# Mutating a nanobody against a Terriglobia PIN domain

An aspartate on an exposed strand is the most distinctive residue of this site, an acidic side chain beside a patch of helical leucines and isoleucines. The target is a PIN domain protein from Terriglobia, possibly one domain of a longer chain, and the binder is a 112-residue nanobody. Every structure and outcome here is computed, and none comes from an experiment.

Target sequence: MVTYIDTNTVIFLHGGRLDRISTKAQGQIDTSDLAISPMVLLEIQMLYEKGKIKYDANRILSDLNQQIGLSVCQISMTSVVNSALAMSWTRDPGDRLITANAHANNESPLITSDRNIQDHYQNTIW

Starting nanobody: EVQLVESGGGLVQAGGSLRLSCVASGIILENKRLAWYRQPPGNERDWVATIGSSSTNYADSVKGRFTVSRDNAKNTLYLQMNSLEPEDTATYYCWDFFRRIWGQGTLVTVSS

Numbering is sequential along each chain rather than by an antibody scheme, and mutations always refer to the binder.

In the starting model, binder S53, S54 and S55 in CDR2 hydrogen-bond to that aspartate, target D33. In CDR1, binder R33 bonds to the backbone of target I29, S32 and I68. In CDR3, binder F97 and F98 cover the hydrophobic patch, and R99 forms a salt bridge with target D30. This design is the first lead.

## Trial 1: N31K+S53D

With N31K+S53D, predicted binding is improved. In CDR1, binder N31 only grazes target D30 and T31, whereas lysine rests against T31. In CDR2, D53 keeps the serine's contact with target S32 and its backbone hydrogen bond to D33, despite bringing two negative charges close together. Binder F98 also gains contact with target L13. Neither mutation can be credited alone, and both carry forward as the current lead.

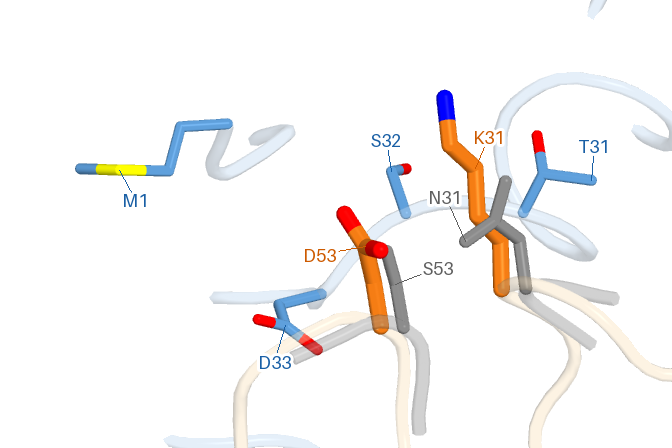
N31K+S53D beside target M1, T31, S32 and D33, with old side chains gray, new ones orange and target residues blue. Only one of the repeated predictions is pictured each time, with dashes for its possible hydrogen bonds; a bond that most other predictions lack is treated as absent in the text.

## Trial 2: R33F+R100L

R33F+R100L is predicted to destabilize the complex severely. No reliable binding arrangement emerges. Binder R33 bonds to the target backbone and lies against L34 and I68, while R100 in CDR3 only skims target L13 and G16. Phenylalanine cannot donate arginine's hydrogen bonds, making position 33 the likelier cause, though the mutations are not separated.

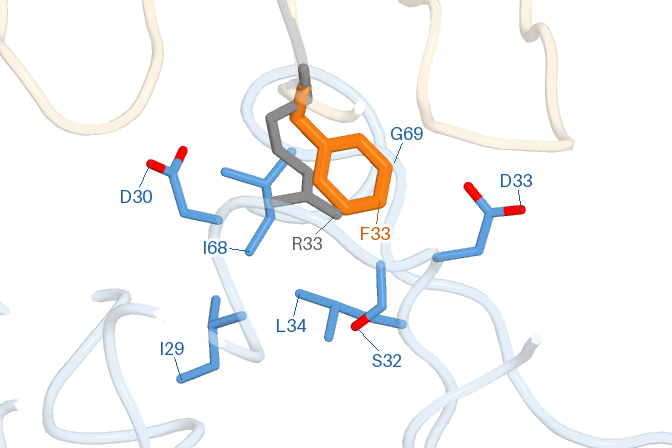
R33F laid onto the earlier pose, near target I29, D30, S32, L34 and I68.

## Trial 3: K31L

K31L is expected to reduce affinity sharply. Binder K31 rests on target T31, but leucine finds no lasting partner. Other contacts disappear too: binder R33 with target L34, binder N57 with target N65, and binder F98 with target L13. A branched hydrophobic side chain may suit this polar edge poorly, unsettling the wider interface.

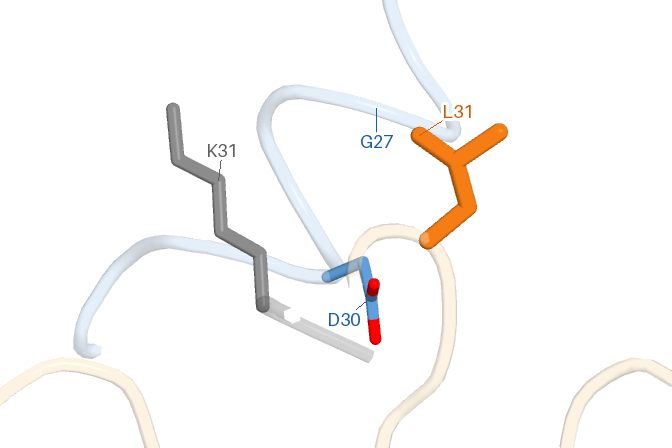
K31L with the old binder laid onto the new pose, near target G27 and D30.

## Trial 4: G52L

Predicted binding is greatly reduced by G52L. Binder G52 in CDR2 makes only glancing contact with target D33, yet the leucine variant cannot be placed with confidence. Glycine may give the neighboring residues the room or backbone shape they need to meet the strand.

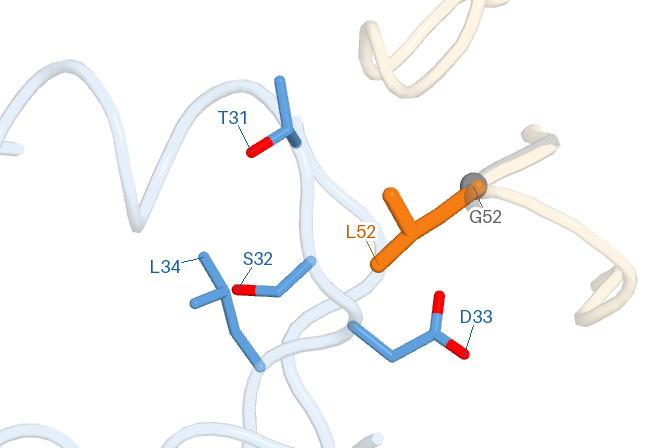
G52L laid onto the earlier pose, near target T31, S32, D33 and L34.

## Trial 5: F97V+F98Y

F97V+F98Y is expected to cause a large drop in affinity. In the current lead, binder F97 lies against target L13, Q67 and I68, and F98 against L13, L18, Q26, I29 and D30. The variant has no dependable pose. Valine removes much of one ring's surface, while tyrosine adds a hydroxyl to a largely hydrophobic contact, and either could be responsible.

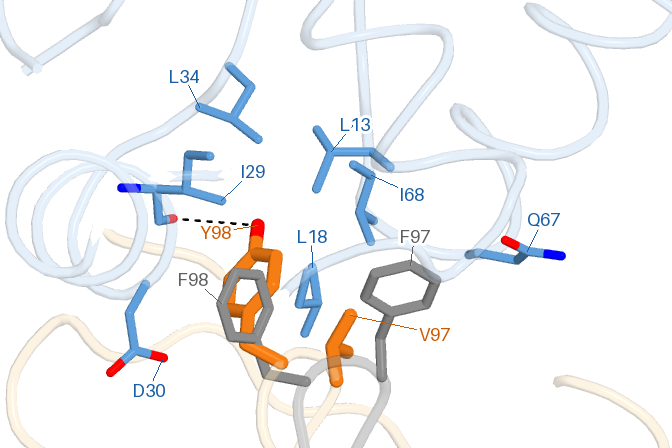
F97V+F98Y near target L13, L18, I29, Q67 and I68.

## Trial 6: K32Y

K32Y is predicted to destabilize the complex strongly. Binder K32 in CDR1 lies against target D30, and with tyrosine the docking becomes uncertain. Trading a flexible, positive side chain for a neutral ring probably fits badly beside this aspartate.

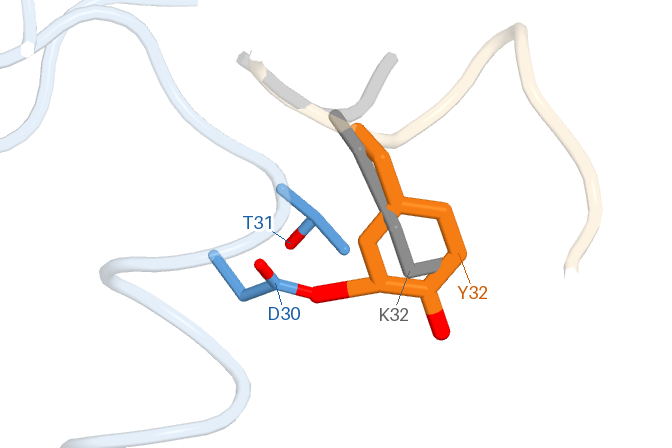
K32Y near target D30 and T31.

## Trial 7: R100Q

R100Q is expected to enhance affinity. Binder R100 only brushes target L13 and G16, and glutamine makes no consistent contact. Elsewhere, binder S55 gains a backbone hydrogen bond to target D33, while F98 loses target L13. These shifts do not clearly explain the gain. R100Q joins the current lead.

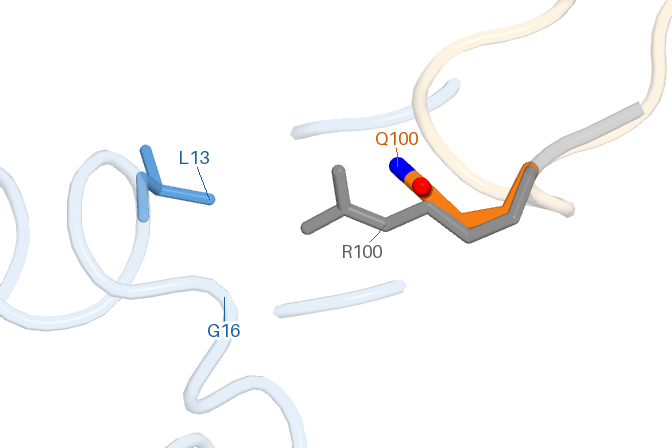
R100Q near target L13 and G16.

## Trial 8: R33L+F97M

With R33L+F97M, predicted binding falls steeply. The model no longer settles on a pose. Leucine cannot make binder R33's bonds to the target backbone, and methionine replaces F97's flat ring against target L13, Q67 and I68 with a flexible chain. Their separate effects are unknown.

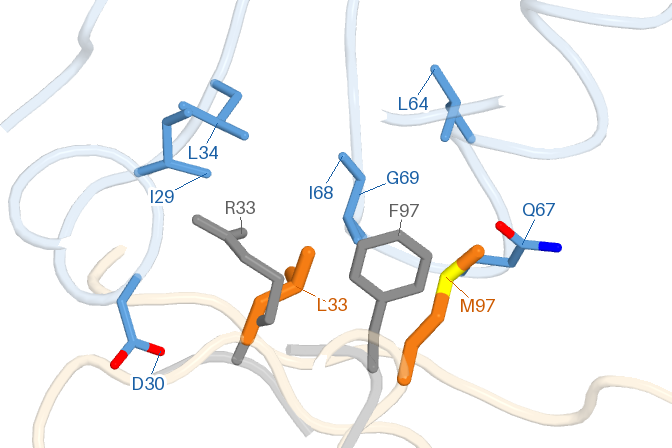
R33L+F97M laid onto the earlier pose, near target I29, D30, L34, Q67 and I68.

## Trial 9: D53R

D53R leaves predicted binding essentially unchanged. Arginine removes the like-charge pairing with target D33, exchanges a hydrogen bond to the target M1 backbone for one to T31, and lies against T31. Binder R33 gains a bond to the target D30 backbone. Both residues at 53 touch target S32 and bond to D33 through their own backbone, which may be why charge matters so little. The lead keeps D53.

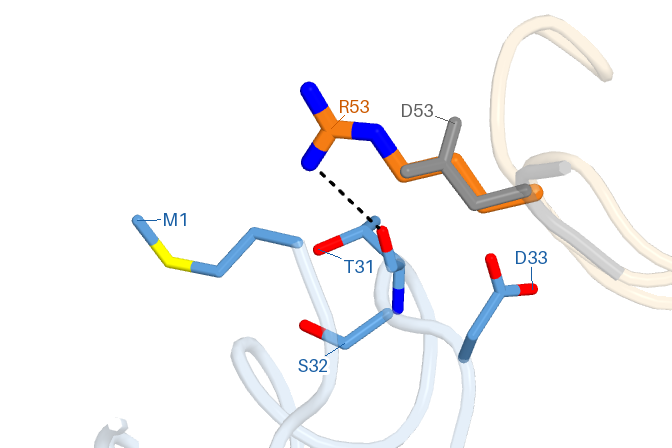
D53R near target M1, T31, S32 and D33.

## Trial 10: G52E

G52E is expected to reduce affinity drastically. Binder G52 sits just beside target D33, and with glutamate no trustworthy pose is found. Charge repulsion may contribute, but neutral leucine fares similarly, so crowding or lost backbone flexibility is the more economical explanation.

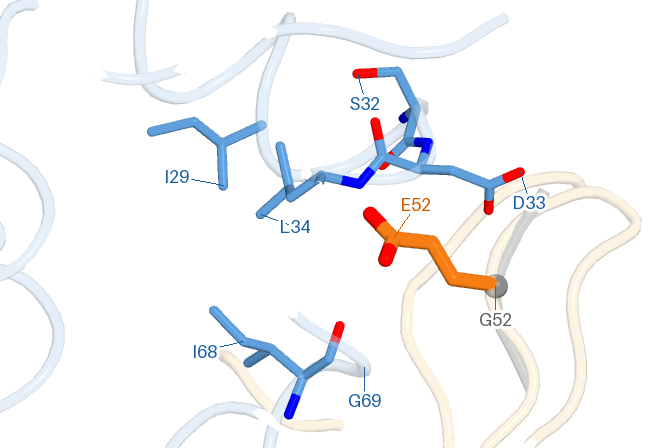
G52E laid onto the earlier pose, near target S32, D33, L34 and I68.

## Trial 11: R33K

R33K is predicted to stabilize the complex. Binder R33 bonds to the backbone of target I29, S32 and I68, whereas lysine bonds to that of I29, D30 and S32, still lying against L34 and I68. Its compact ammonium group may fit the clustered carbonyl oxygens better. The gain comes despite losing binder D53's bond to target M1 and binder S55's backbone bond to target D33. The current lead now includes R33K.

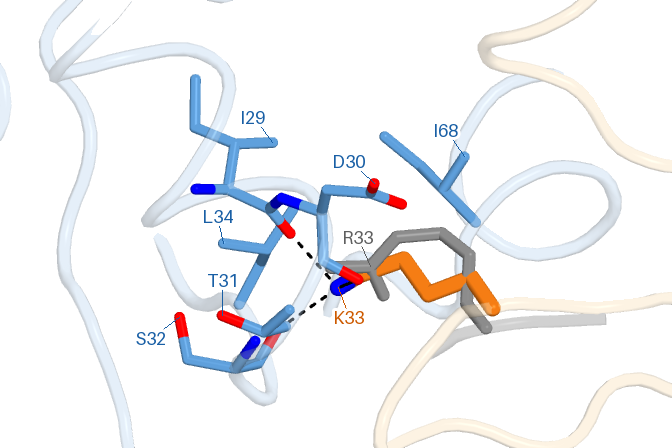
R33K near target I29, D30, S32, L34 and I68.

## Trial 12: S54D

Predicted binding is about the same with S54D. Binder S54 bonds to target D33 through both backbone and side chain. Aspartate keeps only the backbone bond and adds a nearby like charge, suggesting that the hydroxyl is dispensable. The lead retains serine.

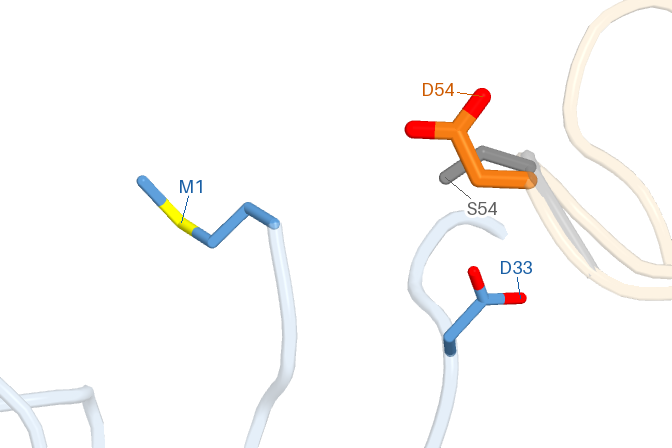
S54D near target M1 and D33.

## Trial 13: K33M

K33M is predicted to destabilize the complex markedly. No convincing pose remains. Methionine resembles lysine in shape and could plausibly cover target L34 and I68, but it cannot donate hydrogen bonds to the I29, D30 and S32 backbone. This single mutation points to the charged tip as the key feature of binder position 33, consistent with the variants containing phenylalanine or leucine.

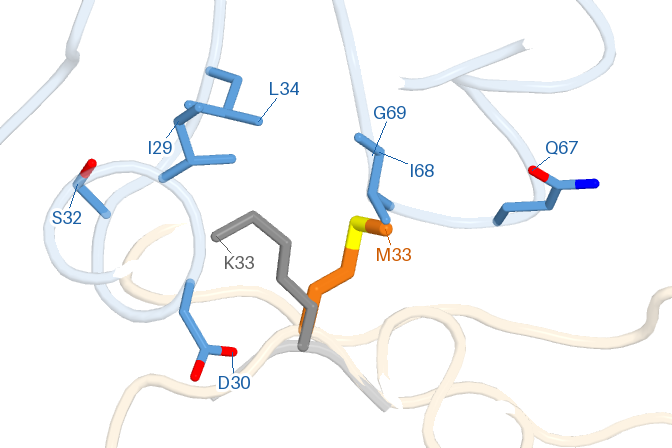
K33M laid onto the earlier pose, near target I29, D30, S32, L34 and I68.

## Trial 14: K31Y

K31Y is expected to reduce affinity. Tyrosine touches target T31 just as binder K31 does, so the contacts do not explain the loss. Since leucine also fares worse, lysine's charge or flexibility may be useful near target D30.

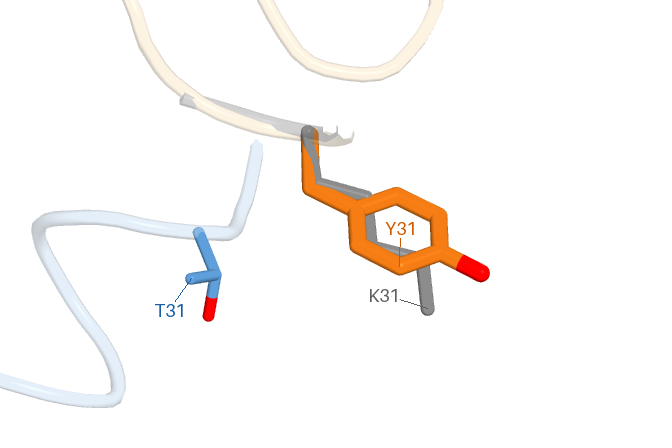
K31Y near target T31.

## Trial 15: K32R

K32R has no appreciable effect on predicted binding. Arginine keeps binder K32's contact with target D30 and adds a salt bridge to it, without evident benefit. Alongside the tyrosine result, this suggests that either long, positive side chain serves. K32 stays.

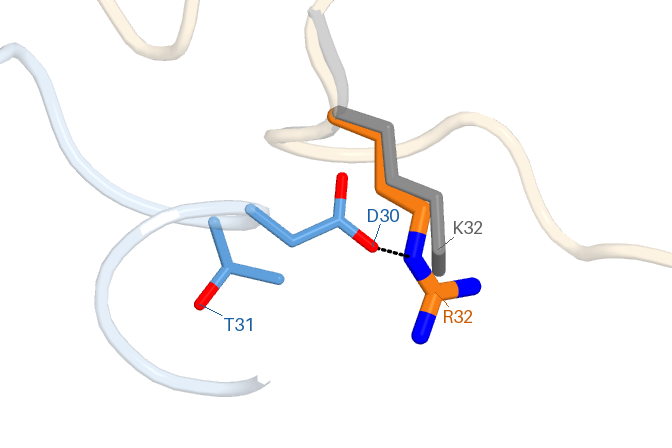
K32R near target D30 and T31.

## Trial 16: S54H

With S54H, expected affinity holds steady. Histidine loses binder S54's side-chain bond to target D33 but preserves the backbone bond. As with aspartate, the main chain appears to supply what matters. The mutation is not adopted.

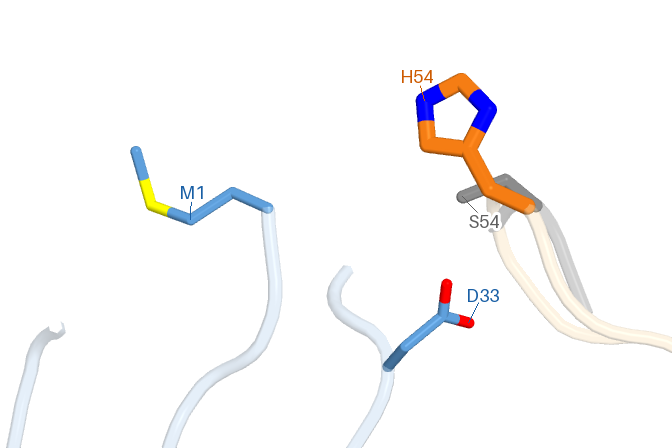
S54H near target M1 and D33.

## Trial 17: S54A+F97L

Predicted binding is reduced by S54A+F97L. Binder A54 retains only the backbone bond to target D33. L97 still touches target Q67 and I68 but no longer reaches L13, and a new hydrogen bond from binder W95 to target Q67 does not compensate. Position 54 tolerates other replacements, so the smaller side chain at 97 is the likelier cause.

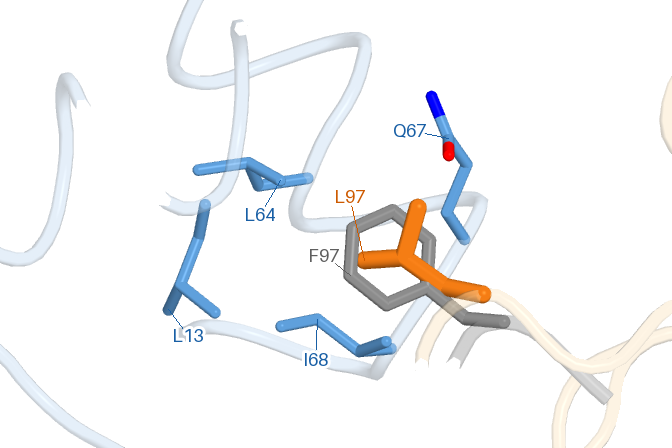
F97L near target L13, L64, Q67 and I68.

## Trial 18: A35Y+F97L

A35Y+F97L is expected to weaken affinity substantially. Binder A35 lightly touches target Q66 and Q67, next to F97's site on L13, Q67 and I68, and the variant has no well-defined pose. F97L accompanies a milder loss in the previous trial, so tyrosine probably adds crowding, although it is not tested alone.

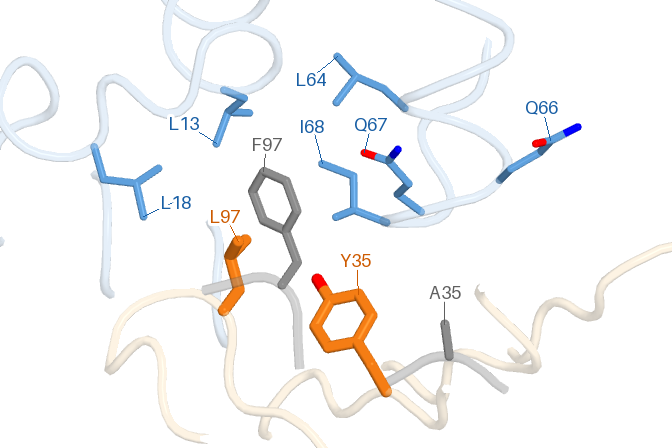
A35Y+F97L near target L13, L64, Q66, Q67 and I68.

## Trial 19: S54H+F97V

S54H+F97V is predicted to destabilize the complex severely. The binder's placement becomes unreliable. S54H alone is neutral on this same lead, which implicates F97V. Valine is probably too short to span target L13, Q67 and I68 as the ring does.

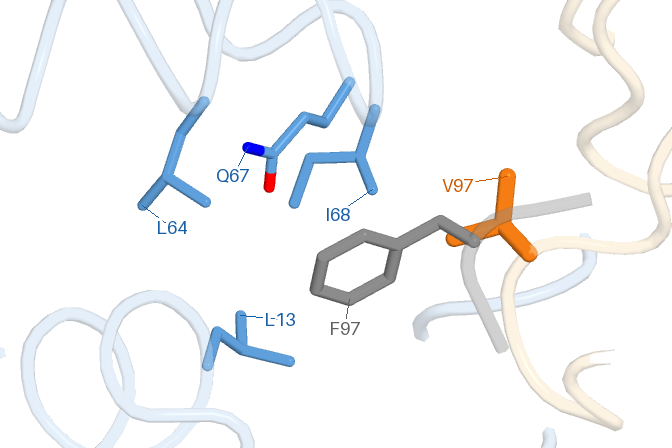
F97V near target L13, L64, Q67 and I68.

## The resulting design

The best design overall is N31K+R33K+S53D+R100Q. Its predicted binding is far better than that of the starting nanobody, and its interface is modelled with confidence.

Final nanobody: EVQLVESGGGLVQAGGSLRLSCVASGIILEKKKLAWYRQPPGNERDWVATIGDSSTNYADSVKGRFTVSRDNAKNTLYLQMNSLEPEDTATYYCWDFFRQIWGQGTLVTVSS

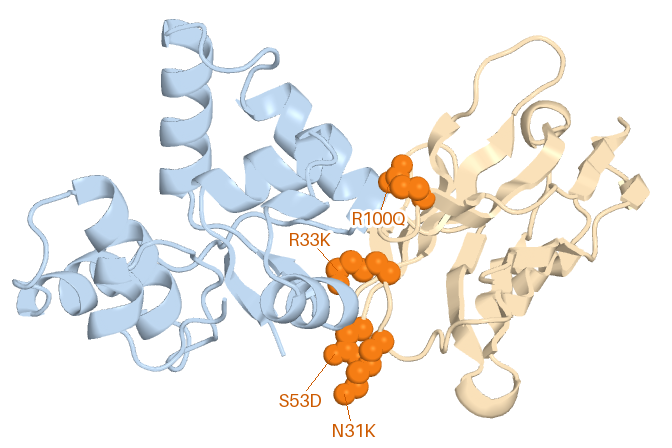
The whole final complex, with the target pale blue, the binder pale orange and side chains that differ from the start as orange spheres.

## What this target wants from a binder

The predictions favor a positive hydrogen-bond donor at binder position 33, with lysine ahead of arginine, to meet the backbone of target I29, D30 and S32. Nearby, they favor lysine at 31 and either lysine or arginine at 32. Every hydrophobic or aromatic replacement tried across these three positions belongs to a design with weaker predicted binding.

On the hydrophobic patch, the models favor keeping binder F97 against target L13 and I68, and F98 against L18 and I29. The evidence is firmer for F97, since F98 changes only alongside it. Glutamine is preferred to arginine at the peripheral position 100.

Along target D33, backbone hydrogen bonds appear to matter more than the side chains at binder 53 and 54, which accept varied chemistry. The predictions argue against replacing binder G52 and, less directly, against bulk at A35. Binder W47 and T50 on target Q66, S55 on target D33, N57 on target N65 and R99 on target D30 complete the modelled interface, but their preferences remain untested.